Engineer: The target is a DUF3471 domain-containing protein from Pontibacter aydingkolensis: MRTNATQLARYAGEYQVAPKMSFIVKVNGSQLFVEAPGQDKFEVFPEAEDKLFVKVAPAQVTFEKDENGQIAKMNLHHGGRAMPAKKIN

The starting nanobody, numbered sequentially, is: QVKLQQSGGGLVQPGGSLRLSCAASESFSSFNLMGWYRQAPGNQRELVATILLDDFKIYADSVKGRFTISRDNAKNTVYLQMNNLEPGDTAVYYCNLVLFGPDGGSTEYWGQGTQVTVSS

Analyst: All structures and binding changes here are predicted, not measured.

Engineer: In the nanobody's CDR2, T50 touches target M21, L52 touches target M21, F23 and M83, and D54 forms a salt bridge with target R81. Is T50->Y, L52->F, D54->E a downgrade?

Analyst: Yes, a predicted downgrade, so the start remains our reference. No reliable pose emerges; two new rings may crowd target M21.

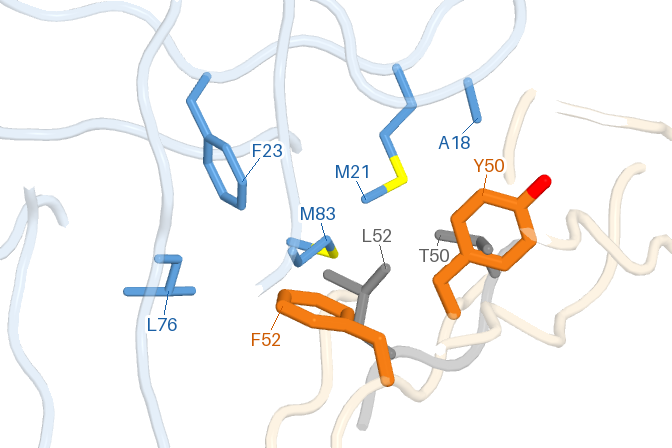
L52->F and T50->Y near target M21, F23 and M83, with old side chains gray, new ones orange and target residues blue. Here and below, any dashes link polar atoms that lie close in one sampled model; the text counts only contacts that most of the models share.

Engineer: What happens to binding with F31->Y, L33->I, G104->L and G105->R? F31 lies against target R81, A82 and M83, L33 meets M83, G104 grazes K73 and P84, and G105 has no lasting contact.

Analyst: Predicted binding improves, making this the reference. Y31 keeps only target M83, I33 adds V17, L104 rests on A72 and K73, and R105 stays free. Extra hydrophobic packing may help, though no change is isolated.

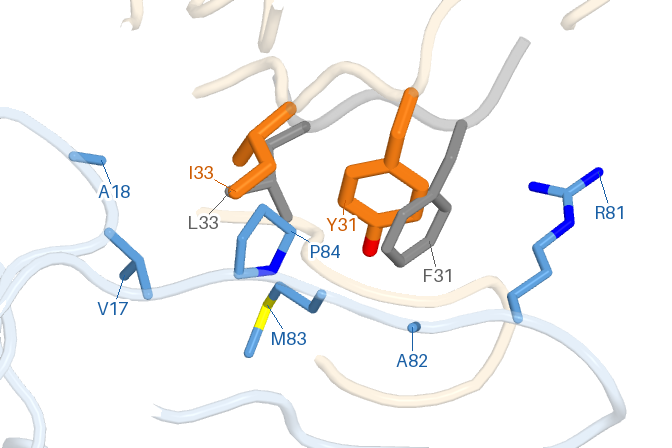
F31->Y and L33->I near target V17, R81 and M83.

Engineer: Would L52->Y with F56->G make binding worse or better? L52 sits against target M21, F23 and M83; F56 now lacks a steady partner.

Analyst: Much worse, by prediction, with no dependable pose. A ring at 52 again seems too bulky, though glycine could also loosen CDR2.

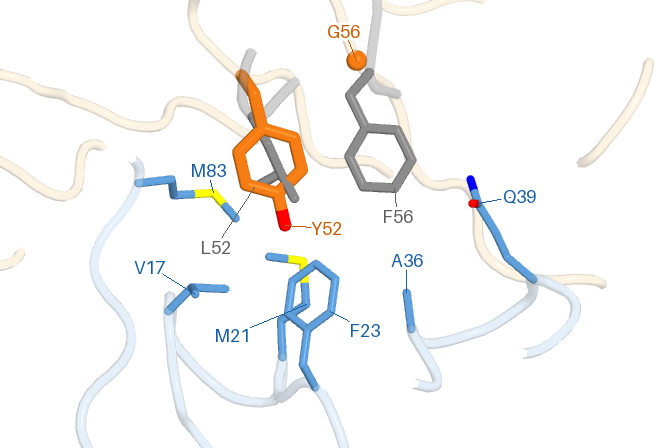
L52->Y and F56->G overlaid on the reference pose, near target M21, F23 and Q39.

Engineer: Describe the affinity change from Y31->F, D54->K and I58->M. Y31 touches target M83, D54 currently nothing consistently, and I58 target M21 and P37.

Analyst: Predicted affinity falls sharply. The pose is too uncertain for contacts to explain why.

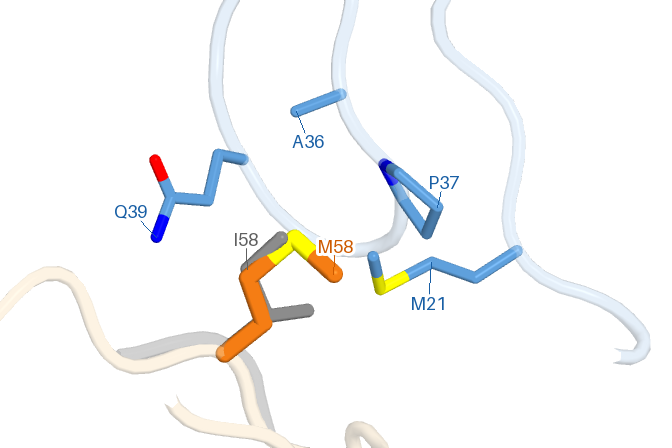
I58->M overlaid on the reference pose, near target M21 and P37.

Engineer: Should T50->A, D55->N and F56->S count as a downgrade? Only T50 has a steady target partner, M21.

Analyst: No, a predicted upgrade, and the new reference. A50 still meets target M21, while N55 and S56 stay free. Binder F100 gains target M83, and L104 a backbone hydrogen bond to target K73, although other contacts go, including binder K64's bond to target G38. A slimmer CDR2 may let CDR3 settle closer.

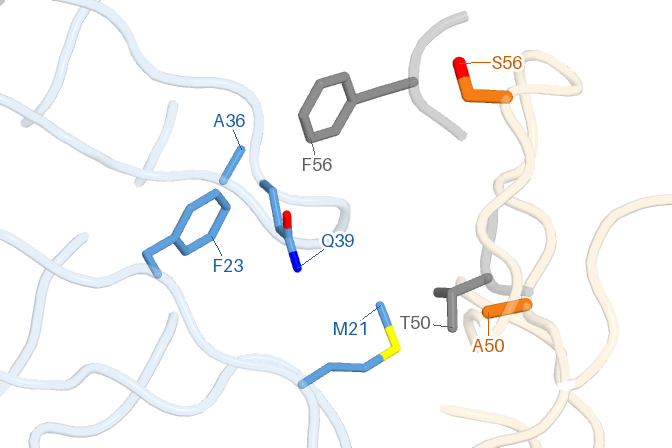
T50->A and F56->S near target M21 and Q39.

Engineer: What if we go with L52->Y and F100->Y? L52 now just brushes target M83; F100, in CDR3, covers target V17, M83 and P84.

Analyst: Modelled binding gets far weaker, without a trustworthy pose. Besides the suspect ring at 52, a hydroxyl at 100 may suit its nonpolar surroundings poorly.

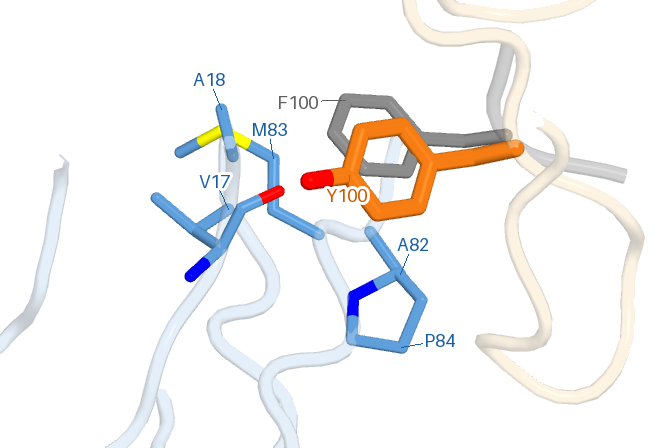
F100->Y overlaid on the reference pose, near target V17, M83 and P84.

Engineer: Would L52->I with D54->K be worse or better? L52 skims target M83, and D54 has no regular partner.

Analyst: Better, as computed, so both carry forward. I52 nestles against target M21 and P37; binder I58 regains M21 as A50 loses it. K54 makes no steady contact, so isoleucine's compact, branched shape is the likelier explanation. D54->K also appeared in a much poorer mutant, so its role is unclear.

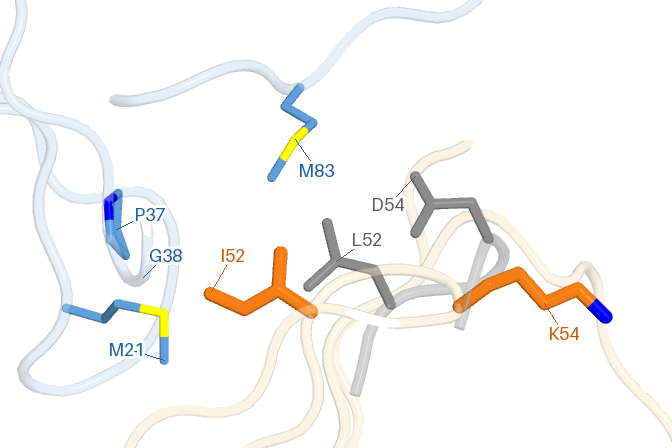
L52->I and D54->K near target M21, P37 and M83.

Engineer: How does affinity respond to S30->T, Y31->S, I33->L and S106->P? S30 is free, Y31 contacts target R81 and A82, I33 contacts V17, M21 and M83, and S106 grazes P84.

Analyst: Predicted affinity drops steeply, and no convincing pose remains. Losing the ring at 31 or stiffening CDR3 with proline could be responsible.

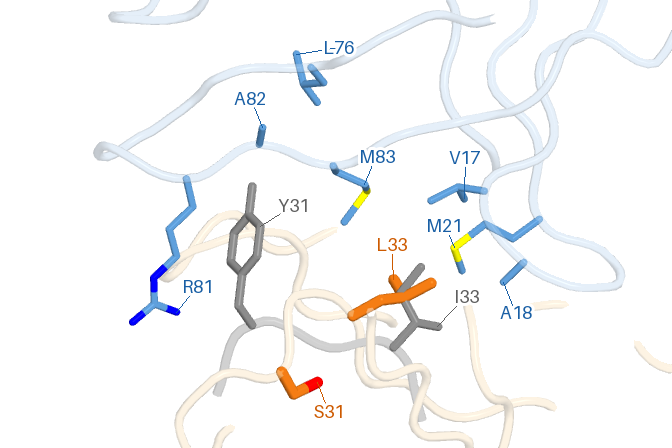
I33->L and Y31->S near target V17, M21, R81 and M83.

Engineer: Is I33->V, L53->F, L104->F, E108->L a step down? I33 touches target V17, M21 and M83, L53 touches M83, and E108 touches P19. L104 meets target N75 and hydrogen-bonds through its backbone to K73.

Analyst: Yes, a large predicted one. F104 adds target H77 and A82, and F53 and L108 keep their partners, but V33 retains only M21, and binder I52 loses target P37. Extra contact at the edge may not offset thinner central packing.

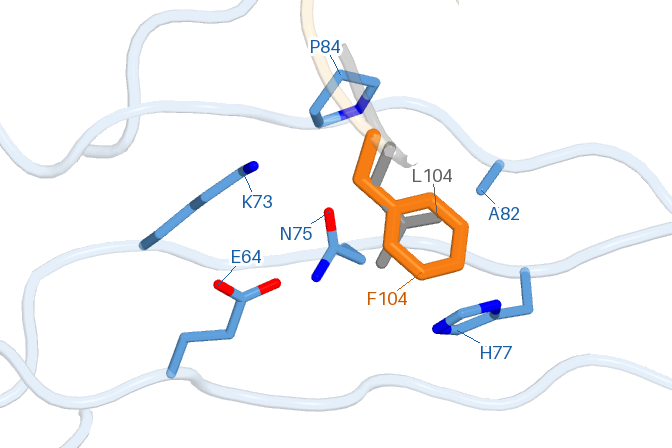
L104->F near target K73, N75, H77 and A82.

Engineer: What happens with Y31->F, I58->M, L104->G and R105->G? Y31 rests on target R81 and A82, I58 on M21 and P37; L104 holds target K73 and N75, and R105 brushes P84.

Analyst: Binding is expected to weaken. F31 adds target M83, M58 keeps both partners, and G105 still brushes P84. G104 loses the K73 hydrogen bond and N75 packing, suggesting a looser CDR3 grip.

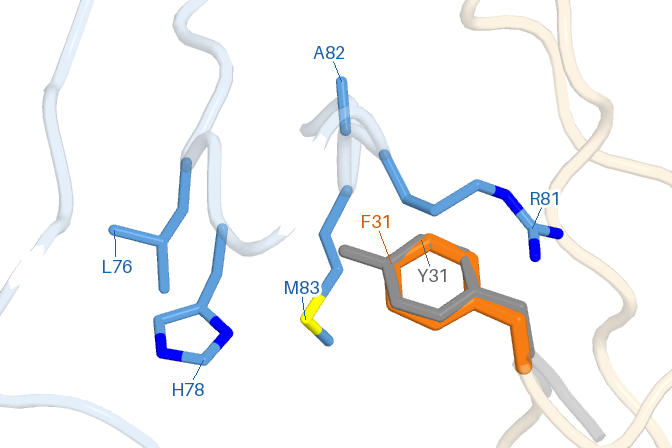
Y31->F near target R81, A82 and M83.

Engineer: Would Y31->N and F100->N hurt or help? Y31 lies on target R81 and A82, F100 on V17, M83 and P84.

Analyst: They hurt badly in the prediction. N31 keeps target R81 and hydrogen-bonds to A82's backbone, but N100 retains only P84. Binder I33 and I58 also lose target M21. Small polar amides probably cannot replace the rings' hydrophobic cover.

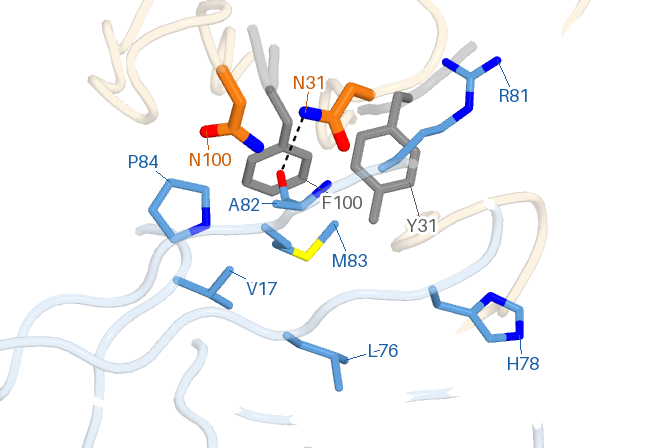
F100->N and Y31->N near target V17, R81, A82 and P84.

Engineer: Describe the effect of S29->D and S30->D, at CDR1 positions without steady target contacts.

Analyst: Predicted affinity rises, and this becomes the reference. D29 forms a salt bridge with target R81, while D30 stays free. Pairing with that positive charge plausibly explains the gain.

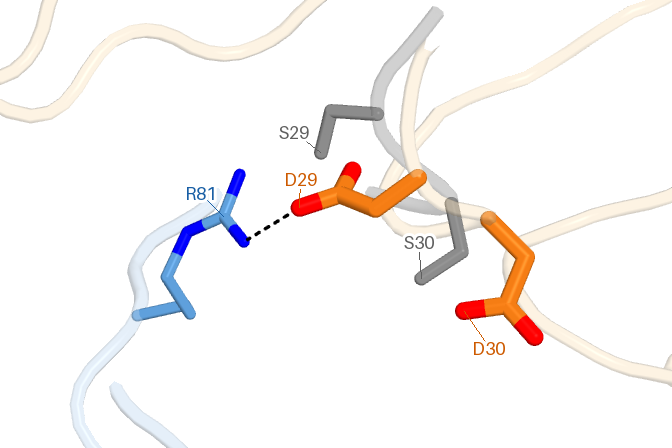
S29->D and S30->D near target R81.

Engineer: Is N96->Y, V98->W, S106->M a downgrade? In CDR3, N96 touches target P19, V98 touches A18, and S106 skims P84.

Analyst: Yes, a severe one by prediction, with no credible pose. There may be little room for rings against target A18 and P19.

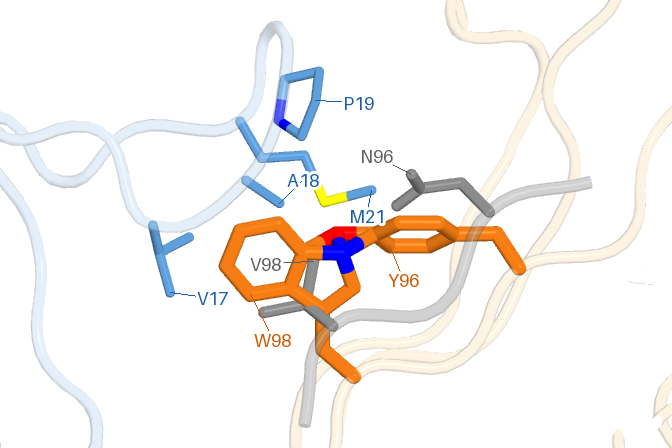
V98->W and N96->Y near target A18 and P19.

Engineer: What becomes of binding with N96->D and F100->W? N96 meets target P19; F100 covers target V17, M83 and P84 and makes a backbone hydrogen bond to R81.

Analyst: Computed binding gets much weaker. D96 hardly reaches target P19, W100 loses V17 and the hydrogen bond, and binder Y31 loses target A82 and M83. Tryptophan may fit poorly, or the new charge may be unwelcome beside proline.

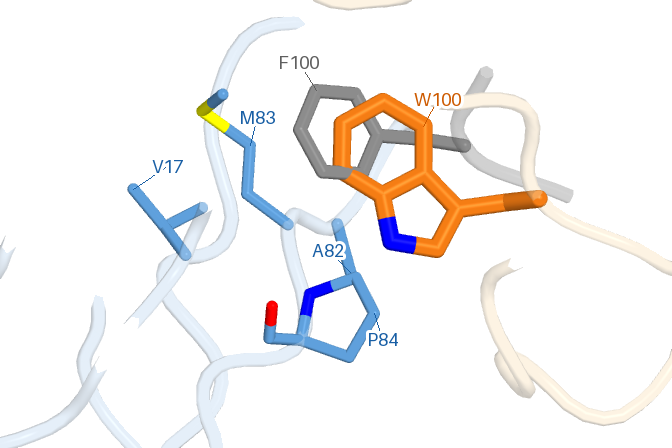
F100->W near target V17, M83 and P84.

Engineer: Would I58->L and V98->Y be worse or better? I58 contacts target M21, and V98 target A18.

Analyst: Far worse, as modelled. L58 only grazes target M21, P37 and G38. Y98 adds target P19, and binder G101 gains a backbone bond to target A82, but binder Y31, I33 and Y37 lose target A82, A18 and K20 respectively. The larger ring may push its neighbors out of place.

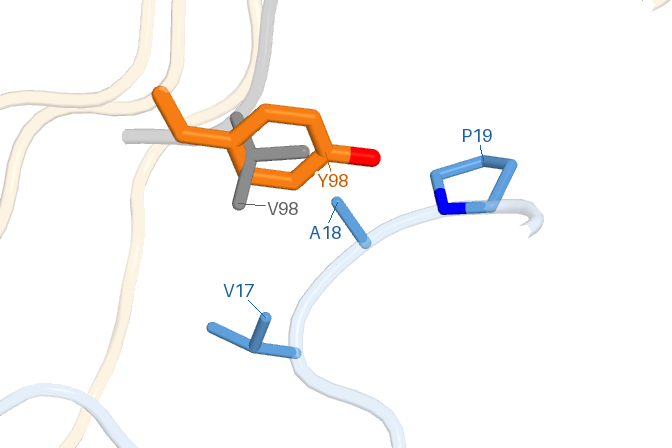
V98->Y near target V17, A18 and P19.

Engineer: How does affinity change with Y31->M and I58->P? Y31 spans target R81, A82 and M83; I58 touches target M21.

Analyst: Predicted affinity falls. M31 loses target M83, which binder I33 picks up while losing A18, and P58 trades target M21 for G38. Weaker cover of M21 may contribute, and proline could distort the binder's strand.

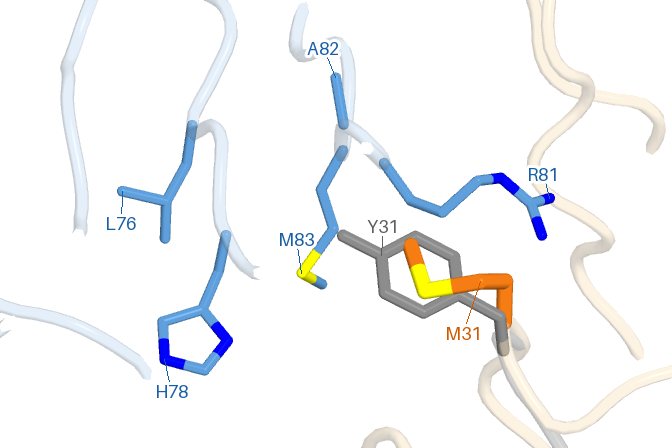
Y31->M near target R81, A82 and M83.

Engineer: Which design is best overall, and what does this target want?

Analyst: The reference that gained S29->D and S30->D, predicted to bind far better than the start, with a confident interface: QVKLQQSGGGLVQPGGSLRLSCAASESFDDYNIMGWYRQAPGNQRELVAAIILKNSKIYADSVKGRFTISRDNAKNTVYLQMNNLEPGDTAVYYCNLVLFGPDLRSTEYWGQGTQVTVSS

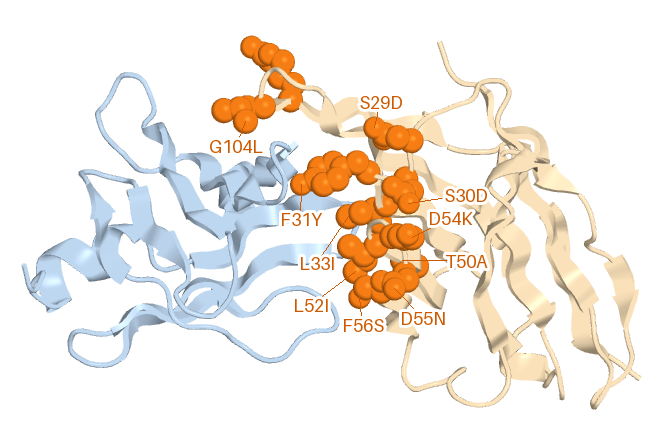
The final complex, with target pale blue, binder pale orange and side chains that differ from the start as orange spheres.

Analyst: The predictions favor snug hydrophobic cover of target V17, A18, M21 and M83. That means isoleucine at binder 33, 52 and 58, leucine at 47 and 53, phenylalanine at 100, and an aromatic ring at 31 along target R81 to M83. Binder Y37, N96, E108 and W110 surround target P19, with Y37 hydrogen-bonding to its backbone and compact V98 against target A18. At the edges, they favor aspartate at 29 for target R81 and leucine at 104 beside target K73 and N75.

They disfavor rings at binder 50, 52, 96 and 98, small polar residues at 31, and replacing F100. Every mutant combines changes, so these preferences remain inferences.